# Antibody variants against a PPOX class F420-dependent oxidoreductase

The target is a TIGR03667 family PPOX class F420-dependent oxidoreductase from unclassified Chloroflexota.

Target sequence: MSEKLEKRLQEEAICWLTTVRQDGLPQPTPVWFLWQEGIFLIYSQPHARKVRNIRANPRVAINLNSDEWSNEVAIFYGRASLDFQPTPAHQVEAYLAKYRQGVADLGITPEEMAGEYSTAIWVVPDFVREE

Starting antibody Fv, numbered sequentially along each chain: VH: DVQLQESGPSLVKPSQTLSLTCSVTGDLHRILYLSWIRKFPGNRLEYMGYVYTSGGAKYNPSLKSRISITRDTSKNQYYLDLNSVTTEDTATYYCANAFGYYWGQGTLVTVSA VL: DIVLTQSPATLSVTPGNSVSLSCRASQSVSQLLHWYQQKSHESPRLLIKFANELDSGIPSRFSGSGSGTDFTLSINSVETEDFGMYFCQQILRYPHTFGGGTKLEIK

All structures and changes in binding described here are computed predictions, not measurements.

## The surface around target V124

The first variant is light-chain I91L, in CDR-L3, where the isoleucine rests against target V124. The substitution is predicted to be harmful, so the starting design remains the parent sequence. The leucine only grazes target I39, and light-chain L32 also loses contact with V124. Isoleucine and leucine are equally large but branch at different carbons, so shape probably matters here.

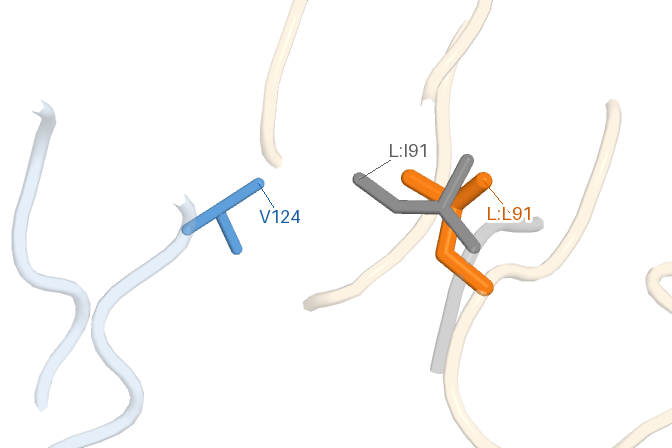
Light-chain I91L beside target V124, with the old side chain in gray, the new one in orange and target residues in blue. Each close-up shows one of several predicted models, with close polar atoms joined by dashes; some don't hold up in repeat predictions, and the text doesn't count them.

Next comes heavy-chain F99D + light-chain L32I. The phenylalanine, in CDR-H3, covers target G38, I39 and V124, while the leucine, in CDR-L1, meets target W122 and V124. The modelled interaction gets much weaker, and the pair is dropped. The antibody cannot be placed reliably, so there are no new contacts to interpret. Putting a charge against a nonpolar patch is a plausible cause, though L32I may contribute.

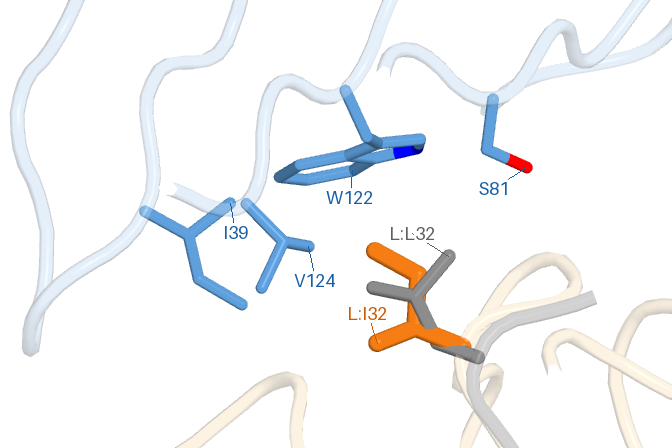
Light-chain L32I with target I39, S81, W122 and V124.

Light-chain F50W enlarges a CDR-L2 ring that lies against target R79 and V124. This is computed to be unfavorable, and the phenylalanine stays. Tryptophan keeps the same partners and light-chain S30 reaches target D83, but heavy-chain L32 loses target V128. The larger ring may shift how the whole antibody sits.

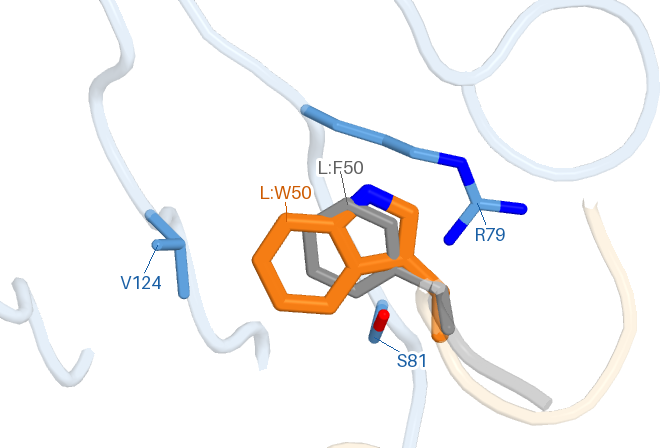
Light-chain F50W with target R79, S81 and V124.

## CDR-H1 and the light-chain loops

Heavy-chain L32I + light-chain Y94F alters CDR-H1 and CDR-L3. The leucine touches target W35, G38 and V128, and the tyrosine lies against target E37, with a backbone hydrogen bond to it. The pair is predicted to be helpful, and both substitutions enter the parent sequence.

Heavy-chain I32 now meets target P125, D126 and V128, while light-chain F94 stays against E37 without the hydrogen bond. Heavy-chain K58 adds close contact with E37, as does light-chain S30 with target D83. Isoleucine may suit the strand around P125 better, but neither substitution is tested alone.

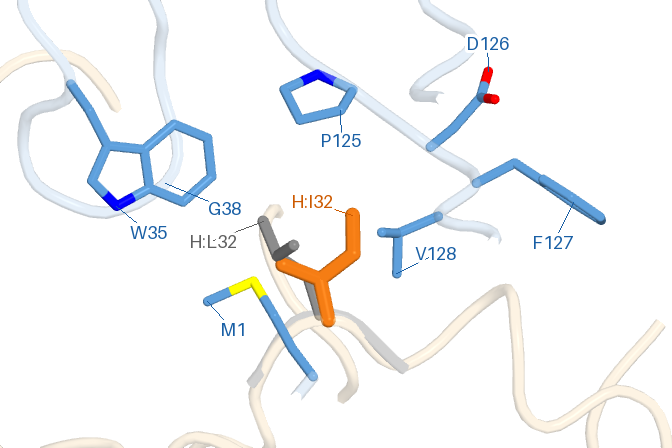
Heavy-chain L32I with target M1, W35, G38, P125, D126, F127 and V128.

On this new background comes heavy-chain Y101Q + light-chain F50W. The CDR-H3 tyrosine leans on target D126, and the phenylalanine on target R79 and V124. The variant is computed to be strongly unfavorable and is set aside.

The tryptophan again keeps its partners, but the glutamine finds no lasting one. Heavy-chain I32 trades D126 for target W35, and heavy-chain K58 fits less closely against target E37. New contacts from heavy-chain Y33 and Y52 evidently do not compensate. Since F50W was predicted to be harmful alone, the loss cannot simply be assigned to Y101Q.

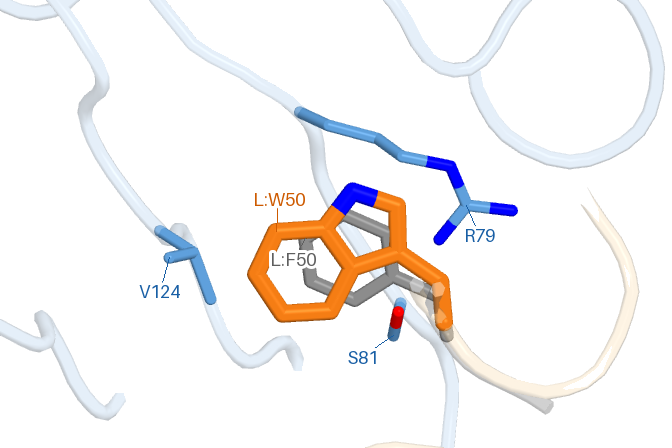
Light-chain F50W with target R79, S81 and V124.

Heavy-chain R30I + light-chain F50D replaces a CDR-H1 arginine that forms a salt bridge with target D126 and touches target F127, along with the ring over target R79 and V124. Here the modelled interaction weakens sharply, and the parent sequence is unchanged.

The aspartate pairs with R79 but leaves V124, and the isoleucine only brushes D126 and F127. Neighboring heavy-chain H29 also loses its close fit against target F127 and V128. A new salt bridge and scattered gains elsewhere apparently cannot offset these combined losses.

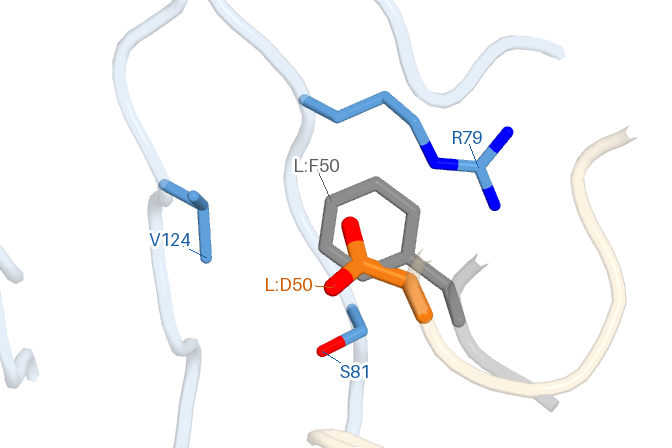
Light-chain F50D with target R79, S81 and V124.

In light-chain S30I + H96R, the CDR-L1 serine touches target D83 and the CDR-L3 histidine only just reaches target E37. The modelled interaction gets stronger, and both substitutions are carried forward.

The isoleucine spans D83 and target W122, while the arginine lies along E37 and hydrogen-bonds to its backbone. Heavy-chain Y52 gains a hydrogen bond to target W35, although heavy-chain R30 loses its salt bridge with target D126. Extra nonpolar contact on W122 and a longer reach toward E37 could each explain the gain.

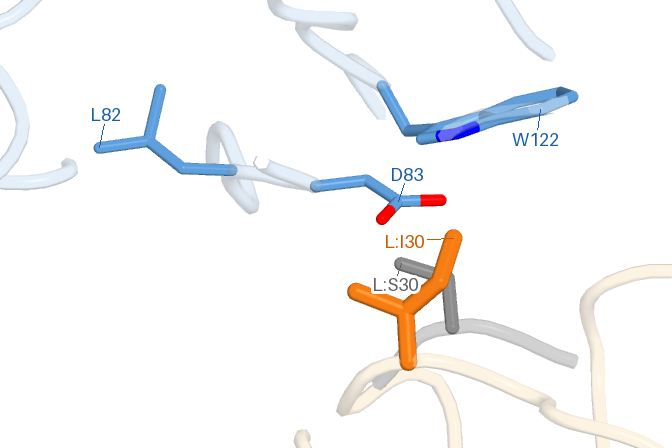
Light-chain S30I with target L82, D83 and W122.

Heavy-chain R30S + I32P returns to CDR-H1, where the arginine now rests on target F127 and the isoleucine on target P125 and V128. This pair is predicted to be very harmful and is discarded. Serine still reaches F127, but proline leaves the strand and merely skims target M1, and heavy-chain H29 loses target R129. Proline restricts the backbone and may distort the loop, although the serine's share is unknown.

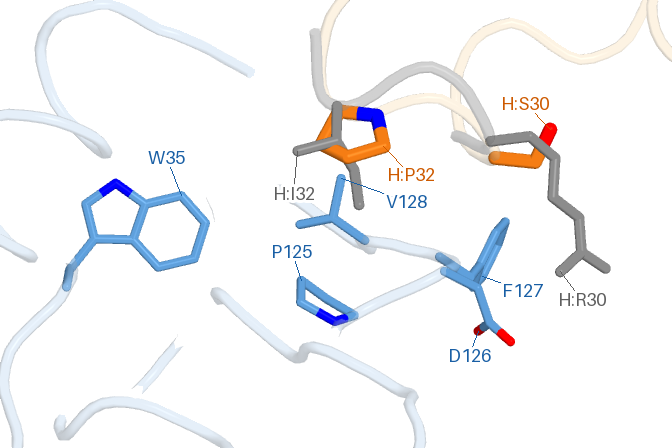
Heavy-chain I32P and R30S with target W35, P125, D126, F127 and V128.

Heavy-chain R30M + light-chain R93S exchanges two arginines, the first touching target F127 and the second, in CDR-L3, having no persistent partner. The result is computed to be unfavorable, so both arginines remain.

Methionine keeps the F127 contact, and the serine stays out of contact. Heavy-chain Y101 gains a hydrogen bond to target D126, while heavy-chain I32 loses target V128. These shifts do not clearly explain the outcome, though removing positive charge near acidic target residues might matter.

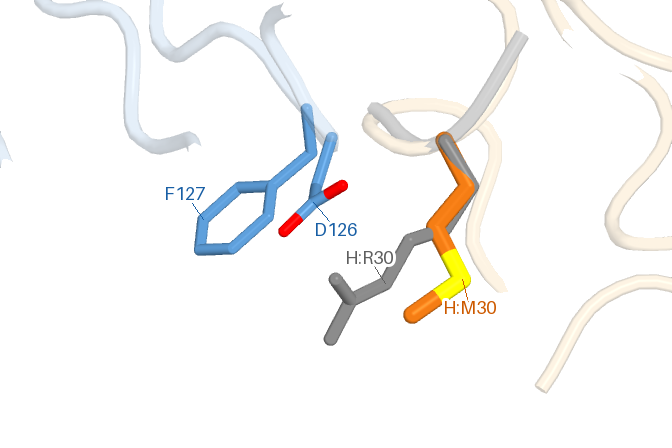
Heavy-chain R30M with target D126 and F127.

Heavy-chain H29R changes a CDR-H1 residue that lies across target F127, V128 and R129 and makes a backbone-to-backbone hydrogen bond with V128. It is predicted to be harmless but no real improvement, so the parent sequence keeps histidine. Arginine loses R129 yet preserves the rest. The tolerance probably reflects a hydrogen bond that needs no particular side chain.

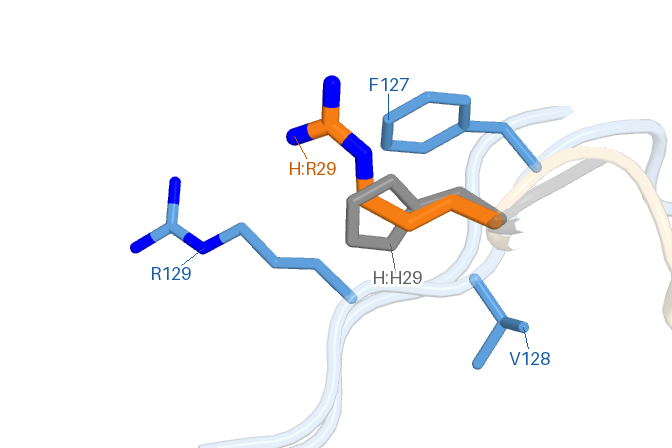
Heavy-chain H29R with target F127, V128 and R129.

## The target R79 region and the N-terminus

Light-chain Q31D replaces a CDR-L1 glutamine that makes only faint contact with target S81. The substitution is computed to be favorable and joins the parent sequence.

Aspartate forms a salt bridge with target R79 and a hydrogen bond with S81, and light-chain L32 also settles against S81. With only one substitution, the credit is clear, and the likely reason is a short acid that suits both polar partners. Unlike light-chain F50D, it engages R79 without sacrificing the ring over target V124.

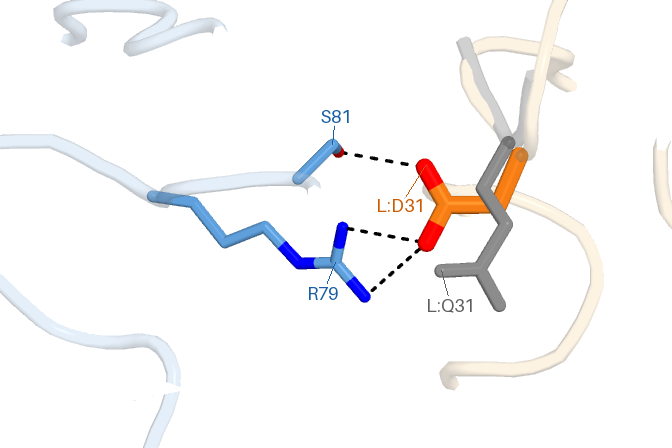
Light-chain Q31D with target R79 and S81.

Heavy-chain F99V + light-chain F50A shrinks two aromatic residues, the first covering target G38, I39 and V124, the second target R79 and V124. The modelled interaction gets weaker, and both rings are retained. Valine makes only glancing contact with target V124, P125 and D126, and alanine keeps just R79. Light-chain F94 and R96 also loosen from target E37. The smaller side chains probably leave the area around V124 underfilled.

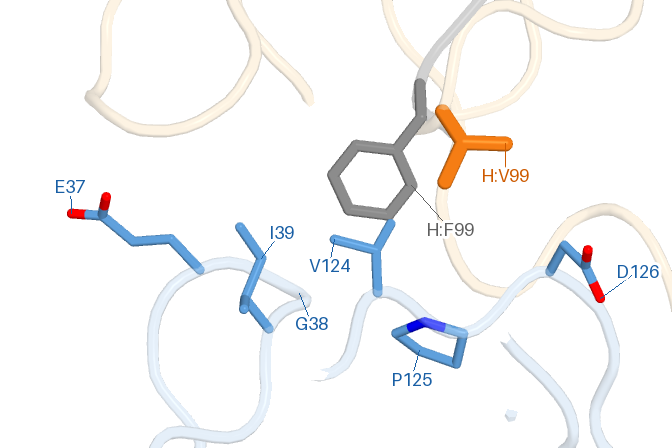
Heavy-chain F99V with target E37, G38, I39, V124, P125 and D126.

Heavy-chain Y52E alters a CDR-H2 tyrosine that touches target M1, E6 and W35 and hydrogen-bonds to W35 and the backbone of target G38. Predicted binding is about the same, and the parent sequence keeps tyrosine.

The glutamate sits near the like charge of E6, and heavy-chain S54 loses its contacts with target M1, S2 and E3. However, heavy-chain Y33 now touches M1 and hydrogen-bonds to E6 and W35. This second tyrosine seems to take over much of the lost role.

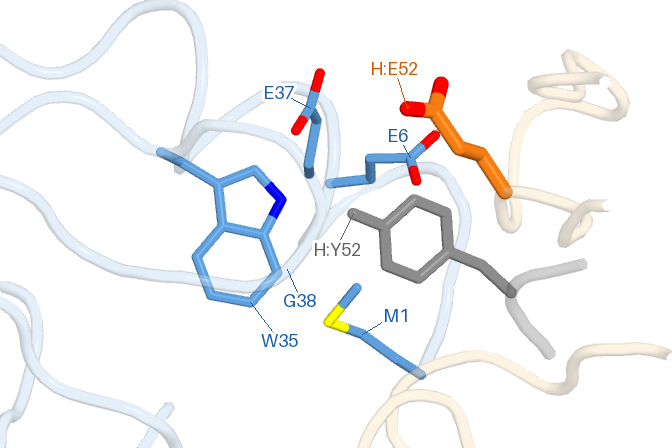
Heavy-chain Y52E with target M1, E6, W35, E37 and G38.

Heavy-chain S54H + light-chain D31L changes two polar residues. The CDR-H2 serine touches target S2 and E3 and hydrogen-bonds to target E6 and the M1 backbone, while the aspartate engages target R79 and S81. The variant is predicted to be strongly harmful and is not adopted.

Histidine preserves the serine's interactions, but leucine loses the salt bridge and hydrogen bond, only grazing S81. Contacts from heavy-chain Y33 and light-chain L32 and F94 also fall away. Given the Q31D result, losing the aspartate is the likelier cause, though S54H is not tested separately.

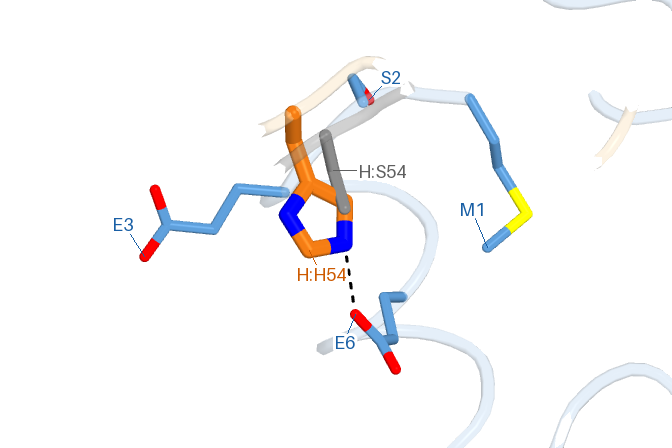
Heavy-chain S54H with target M1, S2, E3 and E6.

## The whole interface

The best design carries heavy-chain L32I and light-chain S30I + Q31D + Y94F + H96R. Its interface is modelled with confidence, and its predicted binding is much stronger than that of the starting design.

Final sequence: VH: DVQLQESGPSLVKPSQTLSLTCSVTGDLHRIIYLSWIRKFPGNRLEYMGYVYTSGGAKYNPSLKSRISITRDTSKNQYYLDLNSVTTEDTATYYCANAFGYYWGQGTLVTVSA VL: DIVLTQSPATLSVTPGNSVSLSCRASQSVIDLLHWYQQKSHESPRLLIKFANELDSGIPSRFSGSGSGTDFTLSINSVETEDFGMYFCQQILRFPRTFGGGTKLEIK

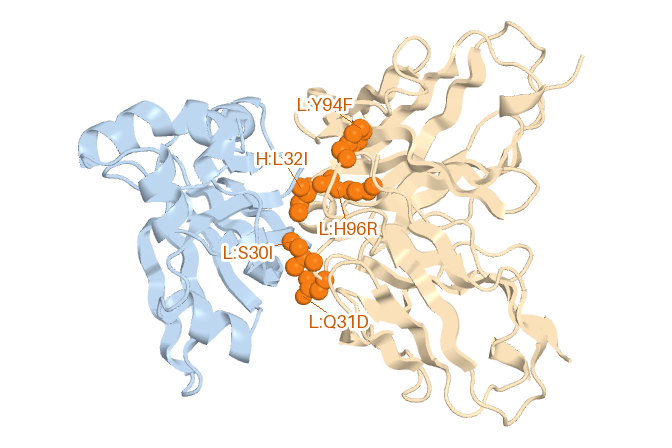
The whole final complex, with the target in pale blue, the antibody in pale orange and side chains that differ from the start as orange spheres.

The predictions favor well-fitted nonpolar side chains around target I39, W122 and V124: phenylalanine at heavy-chain 99 and light-chain 50, isoleucine at light-chain 30 and 91, and leucine at light-chain 32 and 92. Beside this patch, they favor aspartate at light-chain 31 for target R79 and S81, with light-chain E53 also pairing with R79. Target E37 is met by heavy-chain K58 and light-chain F94 and R96, although the last two, like light-chain I30, are supported only by paired substitutions.

Along target P125 to R129, the models favor heavy-chain I32 and R30, plus a backbone hydrogen bond from heavy-chain 29, where histidine or arginine serves. CDR-H2 meets the target's N-terminus, and heavy-chain 52 tolerates glutamate, apparently with help from heavy-chain Y33.

The predictions argue against tryptophan at light-chain 50 and leucine at light-chain 91. With less certainty, because the evidence comes from pairs, they also discourage small or charged replacements for the rings over target V124, proline at heavy-chain 32, and removing heavy-chain R30, heavy-chain Y101 or light-chain D31.